Researcher: The target is a bacterial NUDIX domain-containing protein: MAGERSVGLLLYRKRPPEGHVEVLIAKMGGPFWANKHAHSWTVPKGLVTEADADDAAAAEREFAEEMGRSAPPGTSADLGTSRSGSKTIVVLAREGDFDADDIVSNTFEVEWPPRSGLVQQFPEVERASWVTPQDARQLLAKSQTVFIDRLLELLANTGEVSG

The starting design is an 84-residue minibinder: SENMLELIKQLPPEGQKAMYELMLEKQEELMRKIAKAKSSKDQSRYKRELAKYLKELGFDIDPDDEDFQEKIQEAYNKLEALAQ

Backbone model:
Amino acid sequence: MAGERSVGLLLYRKRPPEGHVEVLIAKMGGPFWANKHAHSWTVPKGLVTEADADDAAAAEREFAEEMGRSAPPGTSADLGTSRSGSKTIVVLAREGDFDADDIVSNTFEVEWPPRSGLVQQFPEVERASWVTPQDARQLLAKSQTVFIDRLLELLANTGEVSG
Amino acid sequence: SENMLELIKQLPPEGQKAMYELMLEKQEELMRKIAKAKSSKDQSRYKRELAKYLKELGFDIDPDDEDFQEKIQEAYNKLEALAQ
Repeated sequence: MAGERSVGLLLYRKRPPEGHVEVLIAKMGGPFWANKHAHSWTVPKGLVTEADADDAAAAEREFAEEMGRSAPPGTSADLGTSRSGSKTIVVLAREGDFDADDIVSNTFEVEWPPRSGLVQQFPEVERASWVTPQDARQLLAKSQTVFIDRLLELLANTGEVSG
Repeated sequence: SENMLELIKQLPPEGQKAMYELMLEKQEELMRKIAKAKSSKDQSRYKRELAKYLKELGFDIDPDDEDFQEKIQEAYNKLEALAQ
């Protein structure tokens, strides 16, 4: 069964003085993600649309929509694909800084519990954080953890982690 | 073999509607258990039960997947529409 194509932008930065890599990830919001810590975070990503010129354009648009501000400018590297059920996930990597504490998330409403009459609002992104690759592997949805490994391989092969 | 939604299409319309109503009620019951669970462990168990149930109905859903919440809502909306 063919699934949807989703594209994300994985920002990374190197922390002085040692140059340790951190990655920016977002905590998914809503009643099914509340009170779940492991595998409940995501690379900011979303579905490609016909209006998007390419994957990079889709990733830029989705990052801005989910985080409330544009990603820092820079060159993006393709980390390839992963599958989650029938869905294909594409992640691009980019070095840059971003104020994780200053995000603006859209909200959505849902009657929760069902048929309770209680309509609650939830943010689409509960919060964002810079984390180590080790923490990212524990926090990201399982289909996305491979992108952390590929990022580190890319940086090692190009010498960027040693720089 | 065929999923439950495909099998139901072989029933007369009144039977189909009744079956979809029961499926919707079962999904709502599991969702209420998730909402009322007092521990993270119980909440995780009920989320897995919900995912298993919806998979048996033919929905592509995984509680550790990033679209888990969206897929639950999609299943709910589909069953609701079919039950009308």

How does it sit?

Modeller: The structures and binding effects here are all model predictions, so experiments might show something different. Binder helices 2, 3 and 4 surround the target's Phe32, and helix 2 also lies against target Trp112 through Arg115. The binder loop before helix 4 carries Asp64, Asp65 and Glu66 into a lysine-bearing patch of the target.

Researcher: What happens with Gln43Lys, Glu66Ser and Gln73Phe? Gln43 grazes target Ala34 and Asn35, Glu66 forms a salt bridge with target Lys45, and Gln73 brushes target Val110.

Modeller: This mutant ranks far lower than the starting design, with no reliable placement on the target. Serine cannot keep the salt bridge, which may matter, but any of the substitutions could contribute.

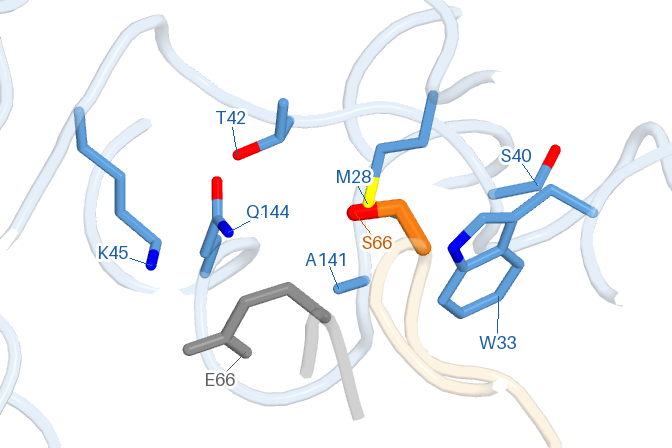
Glu66Ser overlaid on the earlier pose near target Lys45 and Gln144, with the old side chain gray, the new one orange and target residues blue. The close-ups each come from a single predicted structure, whose polar contacts are dashed; the discussion ignores those that don't recur across predictions.

Researcher: Suppose Gln43Lys and Glu66Ser come with Asp65Glu instead? Asp65 hydrogen-bonds to target Ser84.

Modeller: The calculation strongly disfavors that too, and the binding mode is uncertain. Suspicion falls on the substitutions both mutants share.

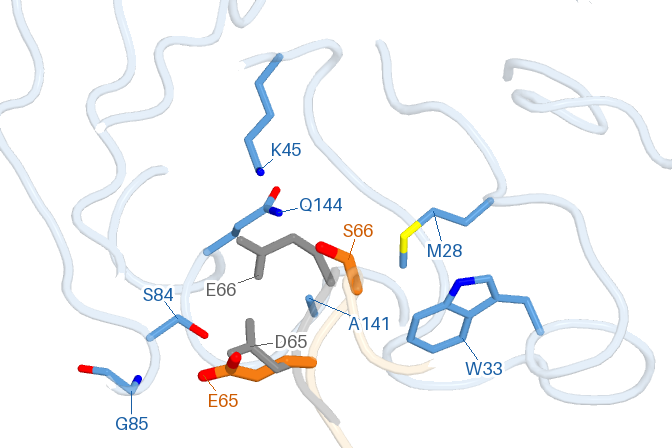
Glu66Ser and Asp65Glu overlaid on the earlier pose near target Lys45 and Ser84.

Researcher: How about Gln43Phe, Leu50Phe and Asp67Leu? Gln43 sits lightly by target Asn35, Leu50 skims target Phe32, and Asp67 has no lasting contact.

Modeller: They are predicted to be highly deleterious, leaving no trustworthy pose. The old contacts are too slight to explain it, though the larger rings might crowd helix 3.

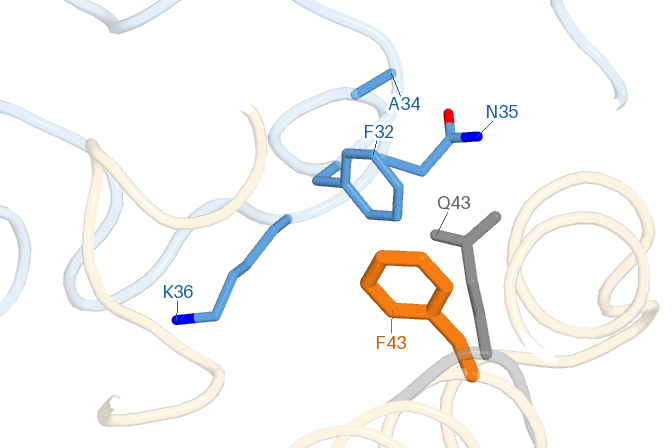
Gln43Phe overlaid on the earlier pose near target Phe32, Ala34 and Asn35.

Researcher: And just Gln43Lys with Glu66Ser, changing the residues beside target Asn35 and Lys45?

Modeller: The pair scores far below the starting design and also fails to dock convincingly. It is therefore enough to account for both earlier mutants containing it, whose other substitutions remain unjudged. Adding a positive charge and removing a negative one plausibly suits this lysine-bearing surface poorly.

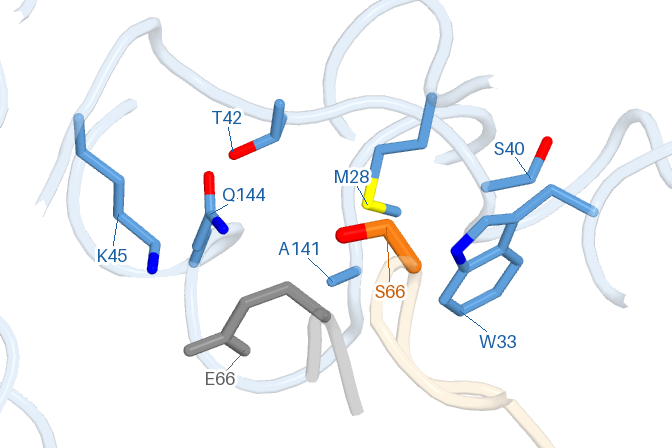
Glu66Ser overlaid on the earlier pose near target Met28, Thr42 and Lys45.

Researcher: What of Asp64Leu, Asp67Asn and Gln69His? Asp64 pairs with target Lys36 and Lys142, and Asp67 is free. Gln69 hydrogen-bonds to the backbone of target Gly29 and Phe32 while resting on Gly30, Phe32 and Trp33.

Modeller: That ranks much lower, without a dependable complex. Leucine cannot form salt bridges, and histidine may not reproduce glutamine's reach to the target backbone. Either could be responsible.

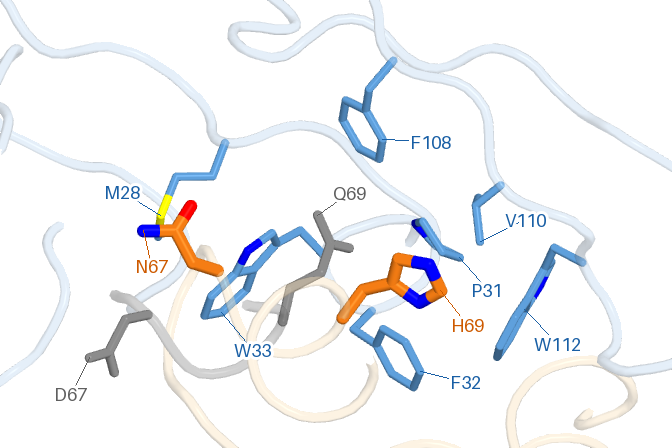
Gln69His and Asp67Asn overlaid on the earlier pose near target Phe32 and Trp33.

Researcher: Take Arg32Asp, Lys47Tyr and Asp65Gln. The binder's Arg32 leans on target Pro114, Lys47 touches target Phe32 and hydrogen-bonds to its backbone, and Asp65 bonds to target Ser84.

Modeller: The combination is heavily disfavored by the calculation, and its position is unresolved. Separate parts of the interface change at once, so no single cause emerges.

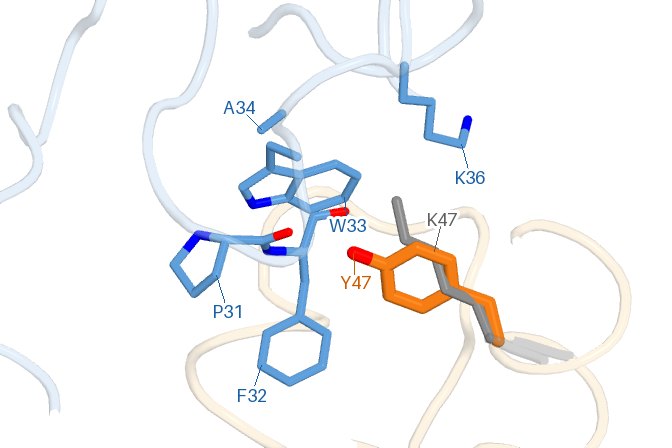
Lys47Tyr overlaid on the earlier pose near target Phe32 and Lys36.

Researcher: What do Asp64Arg and Ile72Met do? Asp64 lies between target Lys36 and Lys142, and Ile72 presses against target Phe32.

Modeller: They score well below the starting design, with no settled orientation. Arginine would put a positive charge among lysines, so repulsion is a likely reason, although the methionine cannot be cleared.

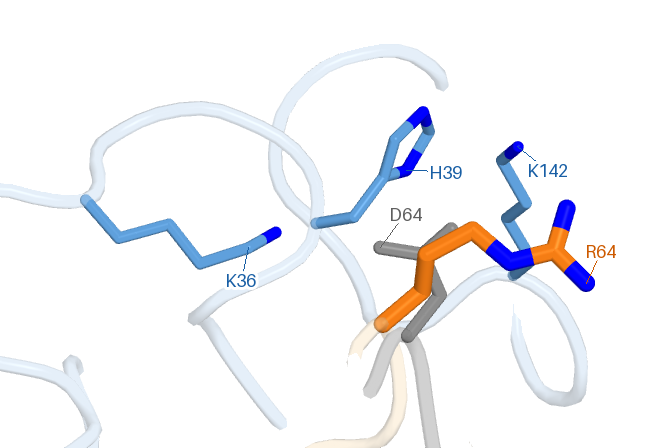
Asp64Arg overlaid on the earlier pose near target Lys36, His39 and Lys142.

Researcher: And Pro63Ala with Gln73Phe? Pro63 only brushes target Trp33 and Lys36, as Gln73 does target Val110.

Modeller: This mutant is predicted to be strongly beneficial and becomes the working design. Phe73 nestles against target Phe32 and Val110, while Ala63 makes no stable contact. Binder Asp67 gains a salt bridge to target Lys87. In exchange, Ile34 leaves target Trp112, and Asp64 loses its pairing with target Lys36 and its backbone bond to Lys142. The ring probably covers a hydrophobic patch better than glutamine, but removing proline may also relax the loop, so the credit is shared.

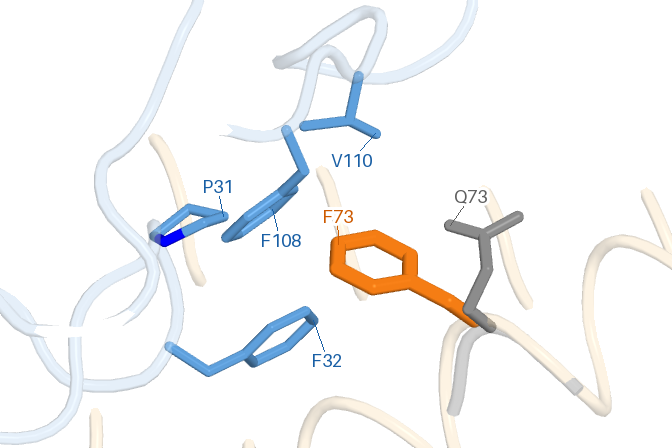
Gln73Phe beside target Pro31, Phe32, Phe108 and Val110.

Researcher: From there, how do Ser40Asn, Phe68Tyr and Gln69Trp fare? Ser40 skims target Asn35, Phe68 contacts target Phe32 and Trp33, and Gln69 bonds to that target loop's backbone.

Modeller: They rank far below the working design, and no credible pose remains. Tryptophan may be too bulky for the glutamine's niche, and tyrosine adds a hydroxyl to a nonpolar contact.

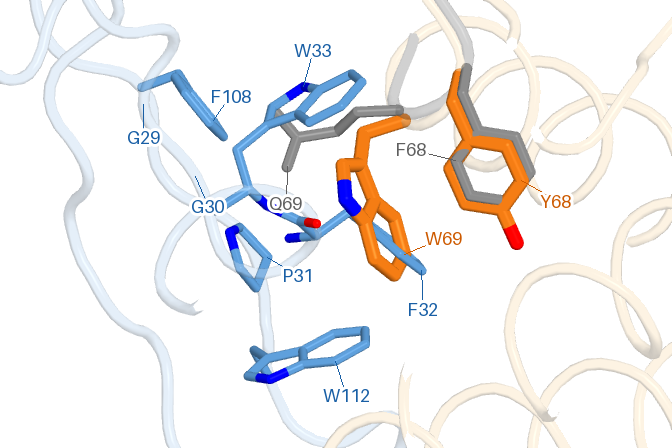
Gln69Trp and Phe68Tyr overlaid on the earlier pose near target Gly29, Phe32 and Trp33.

Researcher: Consider Leu50Phe, Asp64Asn and Leu82Tyr. Leu50 now rests on target Phe32, Asp64 pairs with target Lys142, and Leu82 has no persistent contact.

Modeller: The calculation sharply disfavors them and cannot place the binder with confidence. Asparagine keeps roughly the shape of aspartate without its charge, so the lost salt bridge is a suspect. So is Phe50, which also appears in an earlier disfavored mutant.

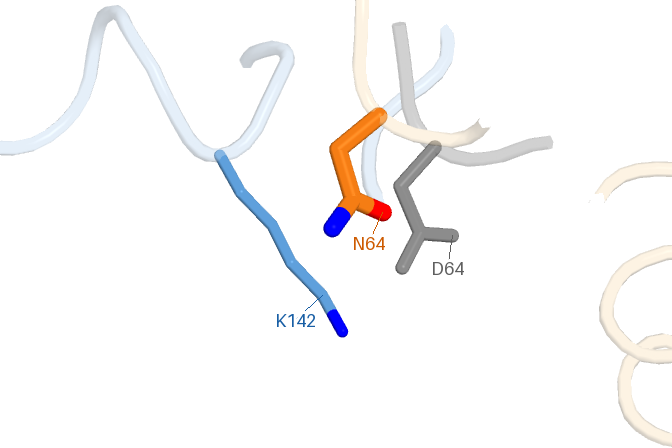
Asp64Asn beside target Lys142.

Researcher: What about Asp67Lys and Phe73Leu? Asp67 pairs with target Lys87, and Phe73 covers target Phe32 and Val110.

Modeller: The predicted effect is severely deleterious, and the docking is unreliable. Lysine would face a like charge, while leucine offers less surface than the ring. Both could cost something.

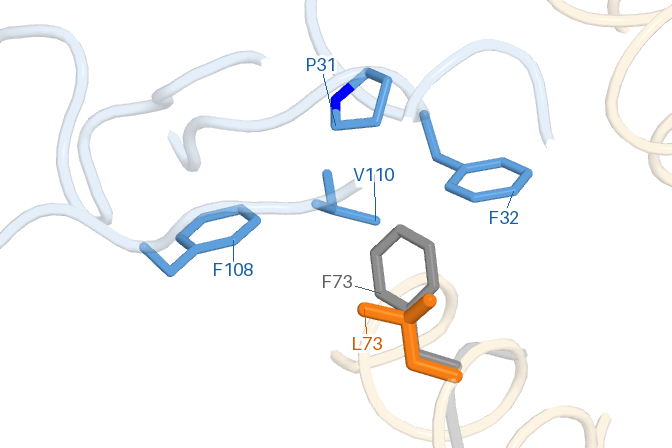
Phe73Leu overlaid on the earlier pose near target Phe32 and Val110.

Researcher: And Glu66Leu with Ile72Val? Glu66 now pairs with target Lys45, hydrogen-bonds to Gln144 and touches Ser84 and Ile89. Ile72 lies on target Phe32.

Modeller: That scores far below the working design, and the binder shifts. Leu66 merely rests against target Lys45, while Val72 still reaches Phe32. Binder Glu21 gains a salt bridge to target Arg115, and Ala35 and Gln43 find new hydrogen bonds. However, Met31 and Ala35 leave target Pro114 and Pro113, and Lys47 loses its bond to the Phe32 backbone. Losing the glutamate's polar anchor probably lets the binder slide, though the smaller valine may contribute.

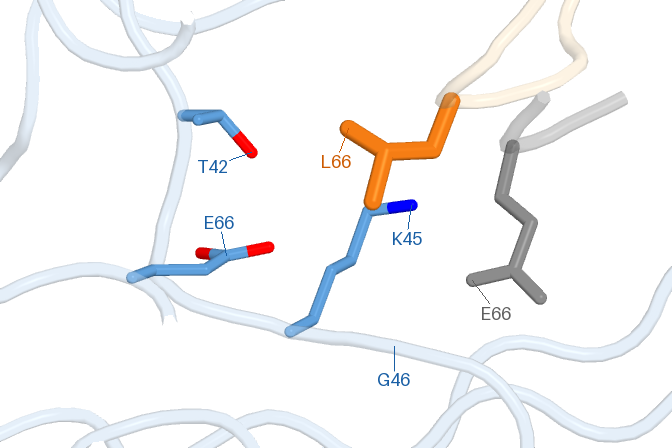
Glu66Leu, with the old binder overlaid on the new pose, near the target's Thr42, Lys45 and Glu66.

Researcher: How do Arg32Lys, Ala35Glu and Phe73Trp compare? Arg32 touches target Pro114, Ala35 fits against target Trp112 and Pro113, and Phe73 meets target Phe32 and Val110.

Modeller: They rank much lower, with the arrangement left in doubt. Glutamate brings bulk and charge to a close nonpolar contact, and tryptophan may overfill the phenylalanine's site.

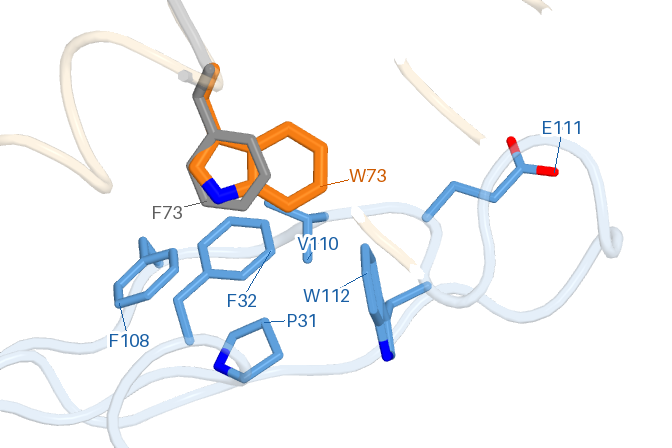
Phe73Trp near target Phe32, Val110 and Trp112.

Researcher: What about Ser44Asp, Lys47Leu and Asp65Glu? Ser44 makes no regular contact, Lys47 touches target Phe32 and bonds to its backbone, and Asp65 now only grazes target Trp33, Ser84 and Gly85.

Modeller: This mutant is favored by the calculation and becomes the working design. Leu47 lies against target Phe32 and Lys36, Glu65 hydrogen-bonds to the side chain and backbone of target Ser143, and Asp44 stays free. Binder Ala63 and Asp64 engage target Lys36, and Gln43 settles on Asn35. Contacts lost are Glu66 against target Ser84, Asp67 with Lys87 and Phe68 with Phe32. Glutamate's extra reach may help, as may removing a positive charge near target Lys36, but no substitution is isolated.

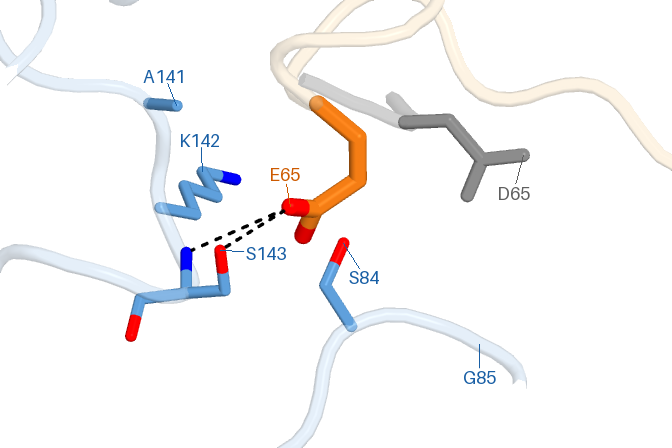
Asp65Glu near target Ser84, Lys142 and Ser143.

Researcher: And Glu29Lys, Glu66Ser and Lys71Asp? Glu29 and Lys71 have no stable partners. Glu66 pairs with target Lys45, touches Met28 and hydrogen-bonds to Ser84 and Ser143.

Modeller: It scores below the working design. Ser66 keeps the Met28 contact and hydrogen-bonds to target Lys45, Asp71 pairs with target Lys87, and Lys29 stays free. Binder Leu47 and Ala63 both lose target Lys36. The short, neutral serine probably cannot replace the glutamate's network, even with a new salt bridge elsewhere.

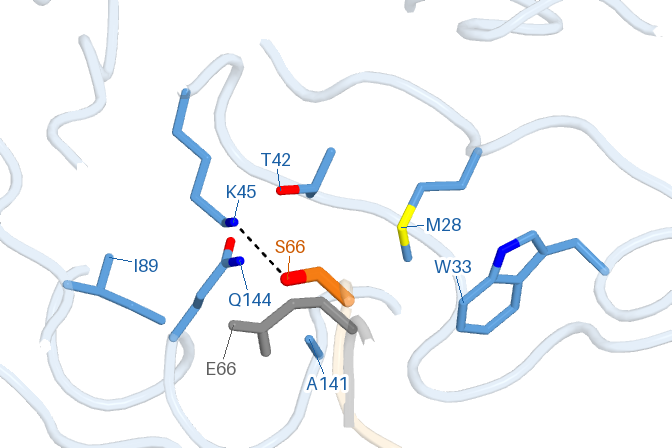
Glu66Ser near target Met28, Lys45 and Gln144.

Researcher: Which design comes out best overall?

Modeller: The one carrying Ser44Asp, Lys47Leu, Pro63Ala, Asp65Glu and Gln73Phe. It ranks far higher than the starting design, and its interface is confidently predicted: SENMLELIKQLPPEGQKAMYELMLEKQEELMRKIAKAKSSKDQDRYLRELAKYLKELGFDIDADEEDFQEKIFEAYNKLEALAQ

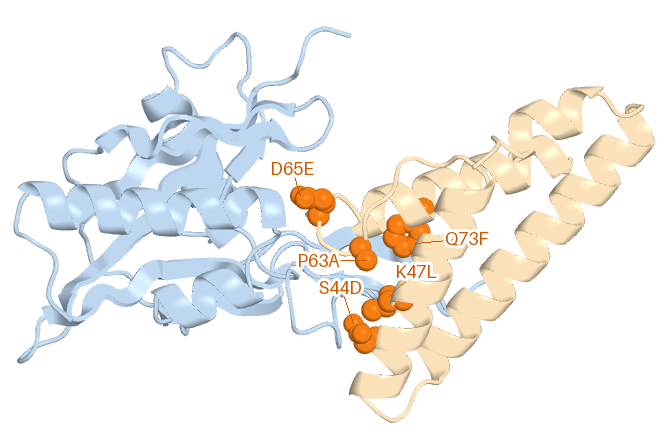
The final complex, with the target pale blue, the binder pale orange and the side chains that differ from the start as orange spheres.

Researcher: What does this target want from a binder?

Modeller: The predictions favor a hydrophobic collar around target Phe32, made by binder Met31, Ile34, Leu47, Ile72 and Phe73, with Phe68 on target Trp33 and Gln69 bonding to the loop's backbone. On helix 2, small Ala35 fits against target Trp112 and Pro113, Arg32 rests on Pro114, and Glu28 pairs with Arg115. They also favor an acidic binder loop following Ala63: Asp64 for target Lys36 and Lys142, Glu65 for Ser143, and Glu66 for Lys45.

Every mutant that removes the acid at binder position 64 or 66 ranks lower. So do those with rings at 50 or 69, or with leucine or tryptophan replacing Phe73. Those are the changes to avoid, with the caution that each is seen only alongside other substitutions.